The surface this binder covers on the tail tube protein is largely helical, a nonpolar strip bordered by acidic side chains and loops. The binder is a helical minibinder of 68 residues. All the structures and binding outcomes here come from computation, and none has been measured.

Target sequence: MRPYGTVNRRNWNMAIKSFKDQLVALFNAKNSSLAQALASADVDFGTVEDLTGGDAGRNTKLTVTAKGDSVHFTGSKELHYIRIASAALIGAKAVTDDQADWDTDEEVLAFVNADLITAGKTEDAFTAAELTIGRTDGEDGEKVISVSVNAGHIKYLPGLLVAYTVTQEIVKTDLSTTDGELDGFTA

Starting binder: NKYIKKFEELIKKQPGKVKRILKEMFEAMKETVKKLKKDGSSKEEIEKVMEKQLELMEEFVEVMKKKQ

Co-folded model of the target and the binder:
Amino acid sequence: MRPYGTVNRRNWNMAIKSFKDQLVALFNAKNSSLAQALASADVDFGTVEDLTGGDAGRNTKLTVTAKGDSVHFTGSKELHYIRIASAALIGAKAVTDDQADWDTDEEVLAFVNADLITAGKTEDAFTAAELTIGRTDGEDGEKVISVSVNAGHIKYLPGLLVAYTVTQEIVKTDLSTTDGELDGFTA
Amino acid sequence: NKYIKKFEELIKKQPGKVKRILKEMFEAMKETVKKLKKDGSSKEEIEKVMEKQLELMEEFVEVMKKKQ
Repeated sequence: MRPYGTVNRRNWNMAIKSFKDQLVALFNAKNSSLAQALASADVDFGTVEDLTGGDAGRNTKLTVTAKGDSVHFTGSKELHYIRIASAALIGAKAVTDDQADWDTDEEVLAFVNADLITAGKTEDAFTAAELTIGRTDGEDGEKVISVSVNAGHIKYLPGLLVAYTVTQEIVKTDLSTTDGELDGFTA
Repeated sequence: NKYIKKFEELIKKQPGKVKRILKEMFEAMKETVKKLKKDGSSKEEIEKVMEKQLELMEEFVEVMKKKQ
């Protein structure tokens, strides 16, 4: 008998779709009188670009273009909105842990996305392609891990998202587990 | 709720720091659901949020298991 069932596991790429859905939600909030709400599937998303001189602090432009097979939409529209500074999310975080659990980009990404949820950003999850991870050593043997949001993100401006300082956890030995039957001093 | 039971079962199985981290994520998710209910979100919207959170928690567990 084959033991394998399909496990409903999702990789971190689901966050890209979620950020597009968040932008569409802003569109629908502004255009709430439409008989049909826009869905992410109705449009192609263009390049995310900086907007200079936008009203009300709008700093981003992105053109949406209706797909040819959209039932309810046609044409295109340049959207103007605000992307958020990345440093407002997590910032600097000191961690005492097994440094070996921080060796791969996959592990660091998992901690980043867990930290977003814990900070109340429960709709956000980054993918590896959206981030740049840098590693350096600290002065006292720490691992210093910088995680930055790449250019072109729909929701966040490029910049530092989190800086982890990972200090190696020292596991203490309980003396009660040791052998107290010592060899004697000698003459 | 079926998602709450799934969260609790996942967390129960985990040791040490993974369990602690998942508990923190679960508490943050519960606060998000509370806000969504207050704001009038539909049952369907709330269940999608819970499903996404469960998937993220499962992925965290899988990544941490690879060190074994």

At the start, binder Met25, Leu56, Phe60 and Met64, from helices 2 and 3, lie along the strip formed by target Ala110, Phe111, Ala114 and Ile117. Binder Lys17, Lys66 and Lys67 pair with the nearby carboxylates. Each trial is compared with the baseline, meaning the best design so far.

## Trial 1: K17R

K17R, in helix 2, is predicted to be very harmful. Binder Lys17 forms salt bridges with target Asp97 and Asp101, and with arginine there the binder can no longer be placed reliably. Since the charge is preserved, the site may depend on lysine's particular reach or compact tip.

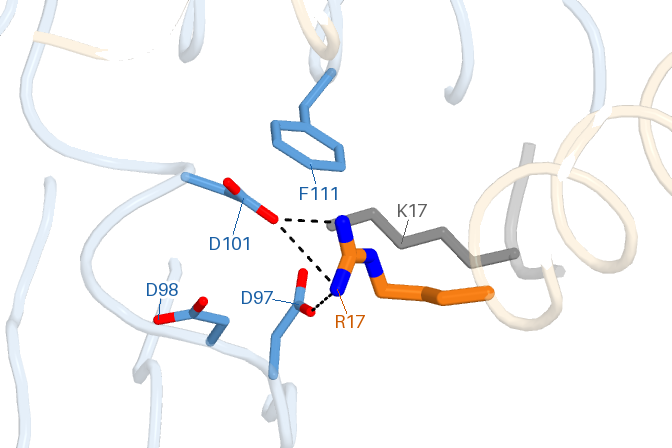
K17R beside target Asp97, Asp98, Asp101 and Phe111, with the old side chain gray, the new one orange and target residues blue. Here and below, any dashes link polar atoms that lie close in one sampled model; the text follows the consensus of the predictions, so the two can differ.

## Trial 2: K5D/E24D/S42T/M64Q

The combination K5D/E24D/S42T/M64Q is inferior by the score. Binder Met64 rests against target Glu107 and Phe111, whereas the more polar glutamine only grazes Phe111. The binder shifts and loses its hydrogen bonds to target Thr122. The other edited positions make little or no contact, so M64Q is the natural suspect, though it is not tested alone.

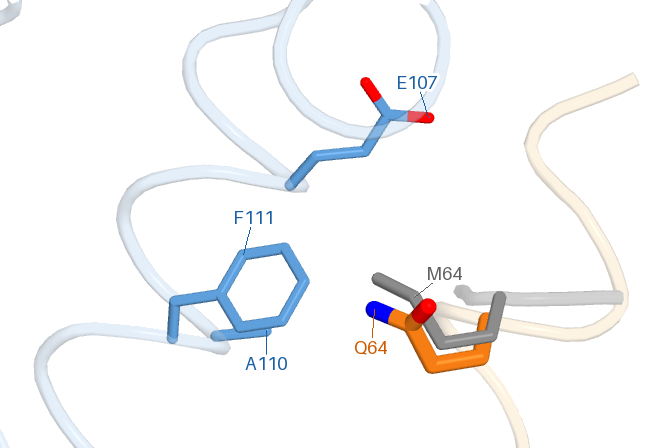
M64Q with target Glu107, Ala110 and Phe111.

## Trial 3: F60I

By the score, F60I in helix 3 is far inferior. Binder Phe60 covers target Ala110, Phe111 and Ala114, and the isoleucine variant has no trustworthy placement. A smaller, branched side chain probably cannot replace a broad ring over the shallow floor left by the alanines.

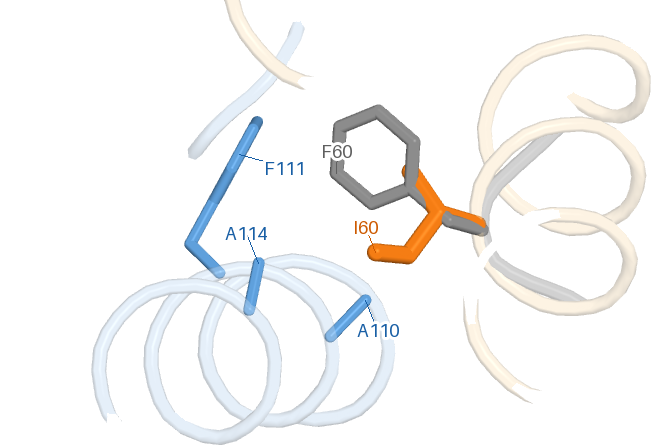
F60I against target Ala110, Phe111 and Ala114.

## Trial 4: K17I

K17I is predicted to be severely harmful. Isoleucine cannot reproduce the lysine's salt bridges to target Asp97 and Asp101, and no convincing complex emerges. A nonpolar group seems a poor partner for these carboxylates.

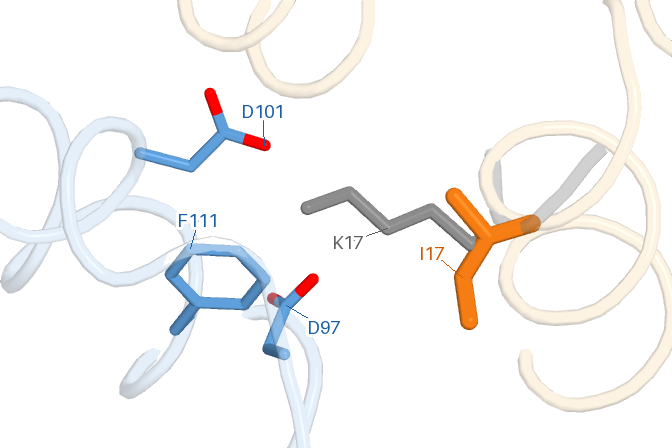
K17I laid onto the earlier design's pose, near target Asp97, Asp101 and Phe111.

## Trial 5: L56T

L56T, in helix 3, is predicted to be helpful and enters the baseline. The leucine contacts target Trp12, Ile117 and Ala125, while threonine sits against Asn113 and Ile117. The binder moves, giving up its hydrogen bonds to target Thr122. A small, partly polar residue may let the helix settle better at this edge of the strip.

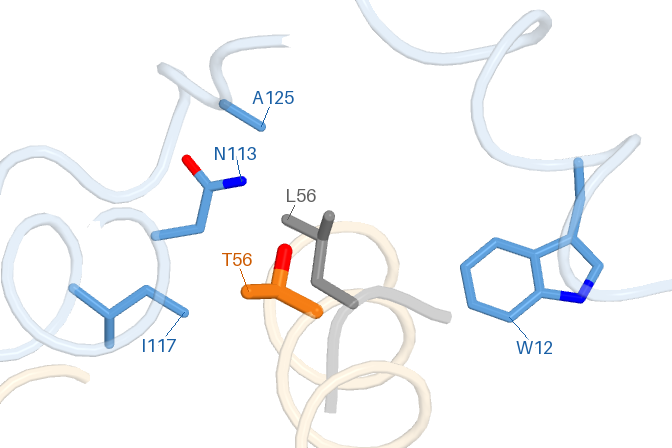
L56T among target Trp12, Asn113, Ile117 and Ala125.

## Trial 6: K35E

The charge reversal K35E is predicted to be harmless but brings no gain, so it is not kept. Neither lysine nor glutamate at this helix 2 position holds a contact with the target in this pose, which probably explains the indifference.

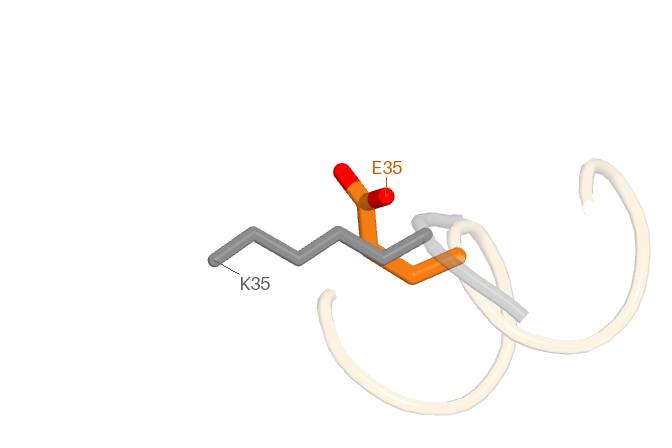
K35E, with no target residue near enough to draw.

## Trial 7: K52T

With K52T, in helix 3, the design is inferior by the score. Binder Lys52 lies against target Ile16, but threonine merely brushes target Thr122. The shorter side chain apparently cannot span the gap.

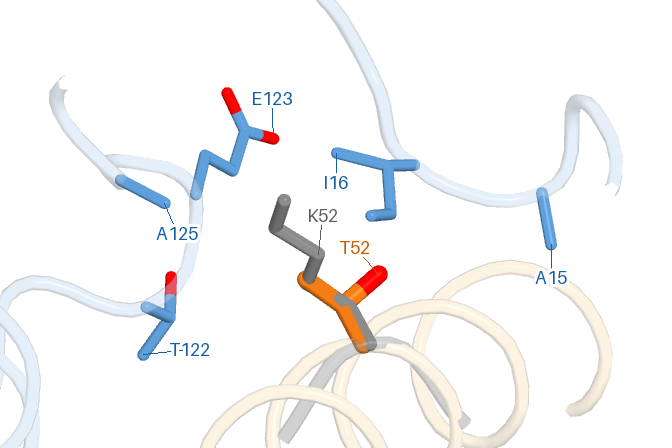
K52T with target Ala15, Ile16, Thr122 and Glu123.

## Trial 8: K35E/L36M/S41A/S42T

Together, K35E/L36M/S41A/S42T are superior by the score, and all are carried forward. They lie in helix 2 and the following loop, where none of the old residues holds a target contact. In the shifted pose, binder Glu35 forms a salt bridge with target Arg10, and binder Thr32, Glu35 and Met36 gather around target Trp12. Binder Asp39 hydrogen-bonds to that tryptophan and meets target Arg9.

In the binder's loop, Ala41 skims the tryptophan and Thr42 stays free, while farther away binder Lys66 loses its salt bridge to target Glu106. The new patch plausibly outweighs that loss, but no single edit can take the credit, and K35E alone makes no clear difference.

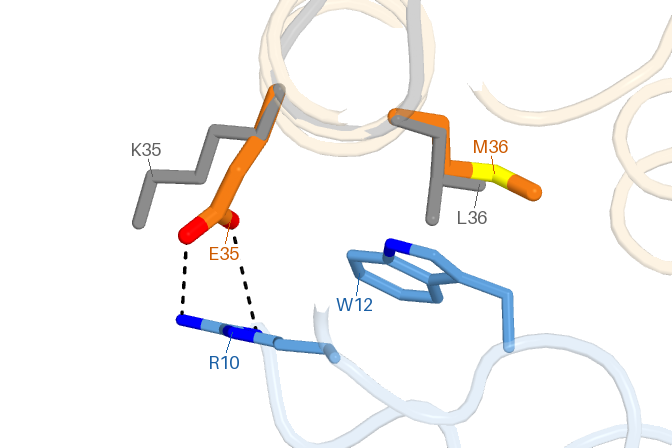
K35E and L36M near target Arg10 and Trp12, with the old binder laid onto the new pose.

## Trial 9: D39R

D39R is predicted to be harmful. Binder Asp39, late in helix 2, touches target Arg9 and hydrogen-bonds to Trp12, and arginine does neither. Binder Thr32 also leaves the tryptophan, although Lys66 regains its salt bridge. A hydrogen-bond acceptor probably suits this basic loop better than another positive charge.

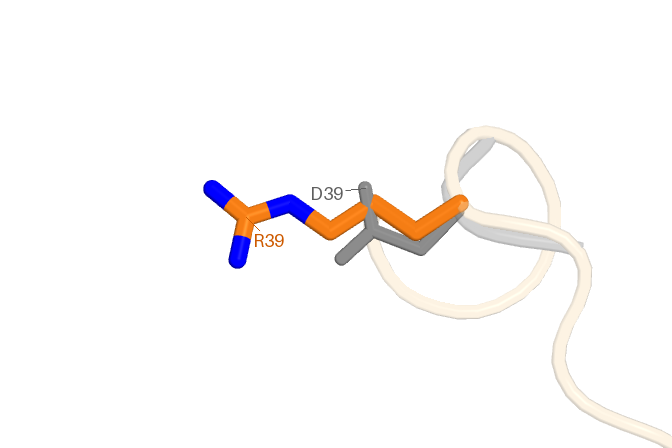
D39R, with the old binder laid onto the new pose and no target residue in drawing range.

## Trial 10: E45W

E45W, early in helix 3, comes out inferior by the score. The glutamate only just reaches target Asn13, whereas tryptophan lies against both Asn13 and Ile16. However, binder Asp39 loses contact with target Arg9, so the bulky ring may cost more nearby than it gains.

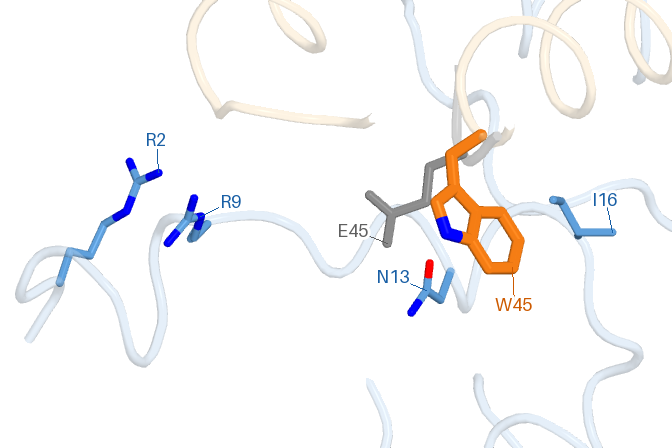
E45W with target Arg2, Arg9, Asn13 and Ile16.

## Trial 11: E45D

E45D is about level by the score, and the baseline keeps its glutamate. A glancing contact with target Asn13 gives way to one with Ile16, and binder Lys66 pairs again with target Glu106. An acid of either length seems acceptable here.

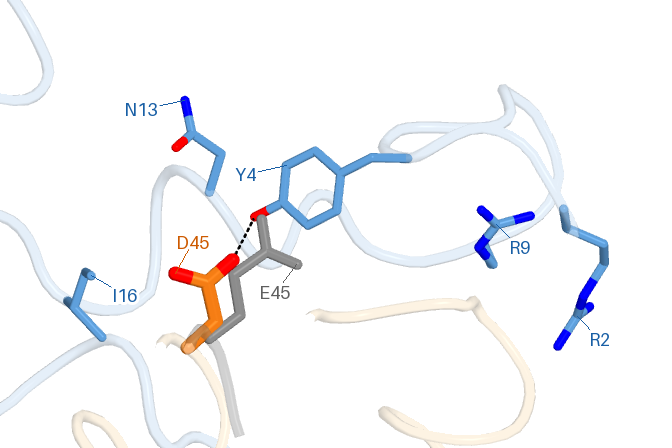
E45D near target Arg9, Asn13 and Ile16.

## Trial 12: E24K/G40A/E45D/K66R

The set E24K/G40A/E45D/K66R is predicted to be highly harmful. Beforehand, binder Glu24, Glu45 and Lys66 lightly touch target Thr118, Asn13 and Glu106, respectively, and Gly40 in the binder's loop has no stable partner. Afterward, the binder cannot be positioned with confidence. Such faint contacts do not explain the result. E45D is tolerated alone, which points to the other edits or their combination.

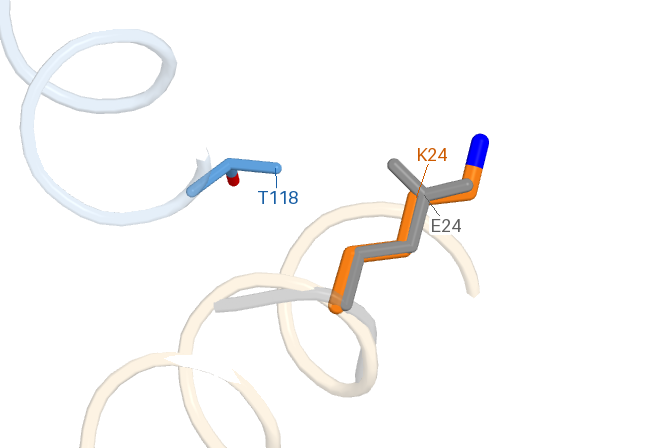
E24K near target Thr118, with the variant laid onto the earlier design's pose.

## Trial 13: A28V

By the score, A28V in helix 2 is inferior. Both residues contact target Thr118, but with valine, binder Thr32 and Asp39 part from target Thr122 and Arg9. Binder Lys52 and Lys66 gain contacts without making up the difference. The extra bulk may nudge helix 2 out of place.

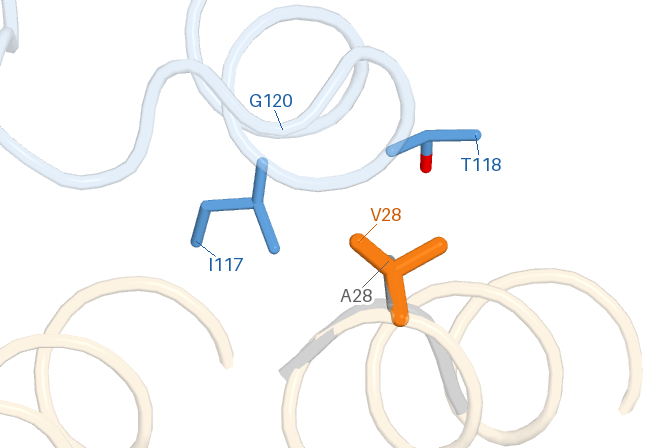
A28V beside target Ile117, Thr118 and Gly120.

## Trial 14: M50A

M50A is predicted to be helpful and joins the baseline. Neither residue at this helix 3 position engages the target. Elsewhere, binder Lys66 and Lys67 gain salt bridges to target Glu106 and Asp103, while binder Thr32 leaves target Thr122. The effect is presumably indirect, perhaps a change in how the binder's helices sit together.

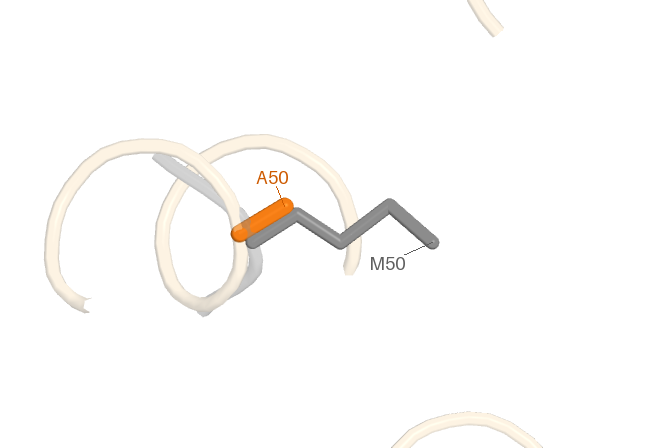
M50A, with no target residue close enough to show.

## Trial 15: K17E

K17E leaves the design far inferior by the score. It puts a negative charge where binder Lys17 pairs with target Asp97 and Asp101, and no dependable pose remains. Repulsion is plausible, but arginine and isoleucine fare badly too, suggesting that both charge and shape matter.

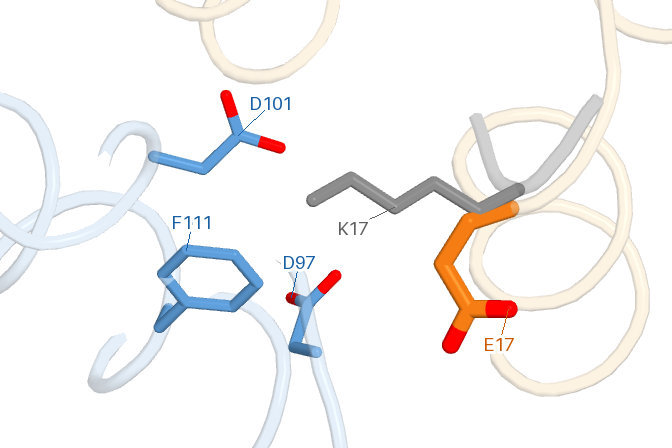
K17E with target Asp97, Asp101 and Phe111.

## Trial 16: K67M

K67M, at the end of helix 3, is predicted to be very harmful. Binder Lys67 hydrogen-bonds to the backbone of target Ala100 and forms salt bridges with Asp103 and Glu107. Methionine lies against target Asp101 and Glu107 without those bonds, so the charged tip appears to be what counts.

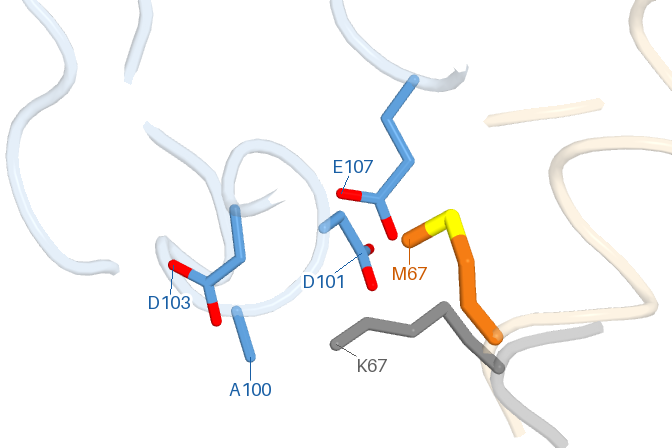
K67M among target Ala100, Asp101, Asp103 and Glu107.

## Trial 17: E35Y

The score puts E35Y far below the baseline. Binder Glu35 pairs with target Arg10 and leans on Trp12, and tyrosine trades both for target Pro3. Binder Asp39 also loses target Arg9, and binder Lys52 its hydrogen bond to target Ala15. The glutamate, unimportant in trial 6, seems to matter now that the pose offers it a partner.

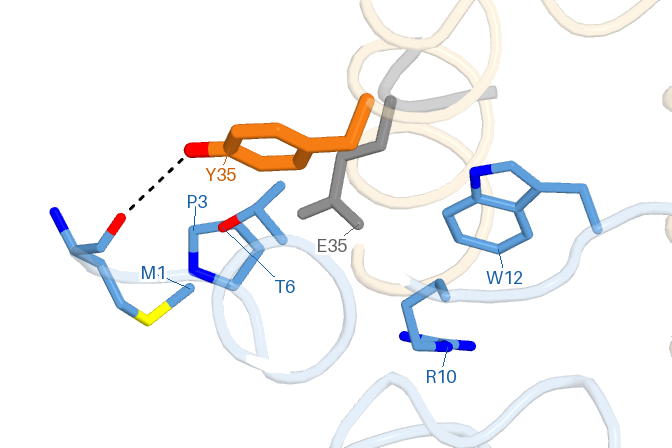
E35Y with target Pro3, Arg10 and Trp12.

## Trial 18: T56W

T56W is predicted to be strongly harmful. Tryptophan keeps the threonine's contact with target Ile117 but exchanges Asn113 for Thr122 and Ala125. Binder Lys52 loses its hydrogen bonds to the backbone of target Ala15 and Glu123, and binder Glu35 its salt bridge to target Arg10. With leucine also trailing threonine, bulk here probably disturbs the binder's seating.

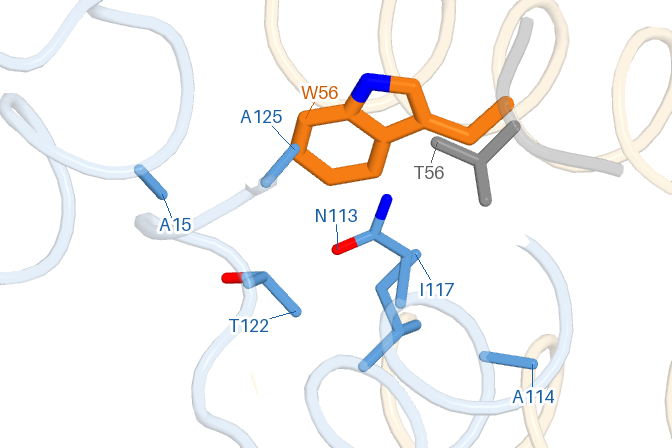
T56W among target Asn113, Ile117, Thr122 and Ala125.

## The final design and what the target wants

The best design is the baseline from trial 14. It carries K35E/L36M/S41A/S42T/M50A/L56T, is far superior to the start by the score, and has a confidently predicted interface.

Final binder: NKYIKKFEELIKKQPGKVKRILKEMFEAMKETVKEMKKDGATKEEIEKVAEKQLETMEEFVEVMKKKQ

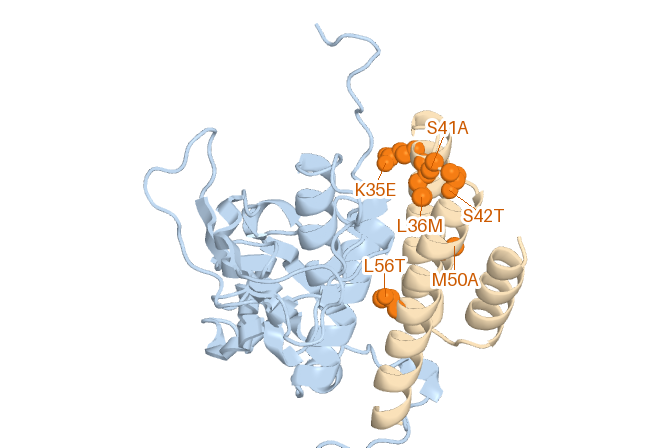
The whole final complex, with the target pale blue, the binder pale orange and side chains that differ from the start as orange spheres.

The predictions favor a nonpolar center, with binder Phe60 spreading its ring over target Ala110, Phe111 and Ala114, flanked by binder Met25, Val63 and Met64. Small residues do best at binder positions 28 and 56, and at 50, away from the interface. Toward the target's acidic patch, they favor lysine at binder positions 17 and 67, with Lys66 adding a salt bridge. Binder Lys52 supplies a long side chain that reaches the target backbone.

At the target loop bearing Arg9, Arg10 and Trp12, the favored arrangement has acids at binder positions 35, 39 and 45, with binder Thr32 and Met36 against the tryptophan. The changes to avoid, on these predictions, are replacing binder Lys17 even with arginine, removing the charge at 67 or the ring at 60, shortening 52, giving up the acids at 35 and 39, and adding bulk at 28, 45 or 56.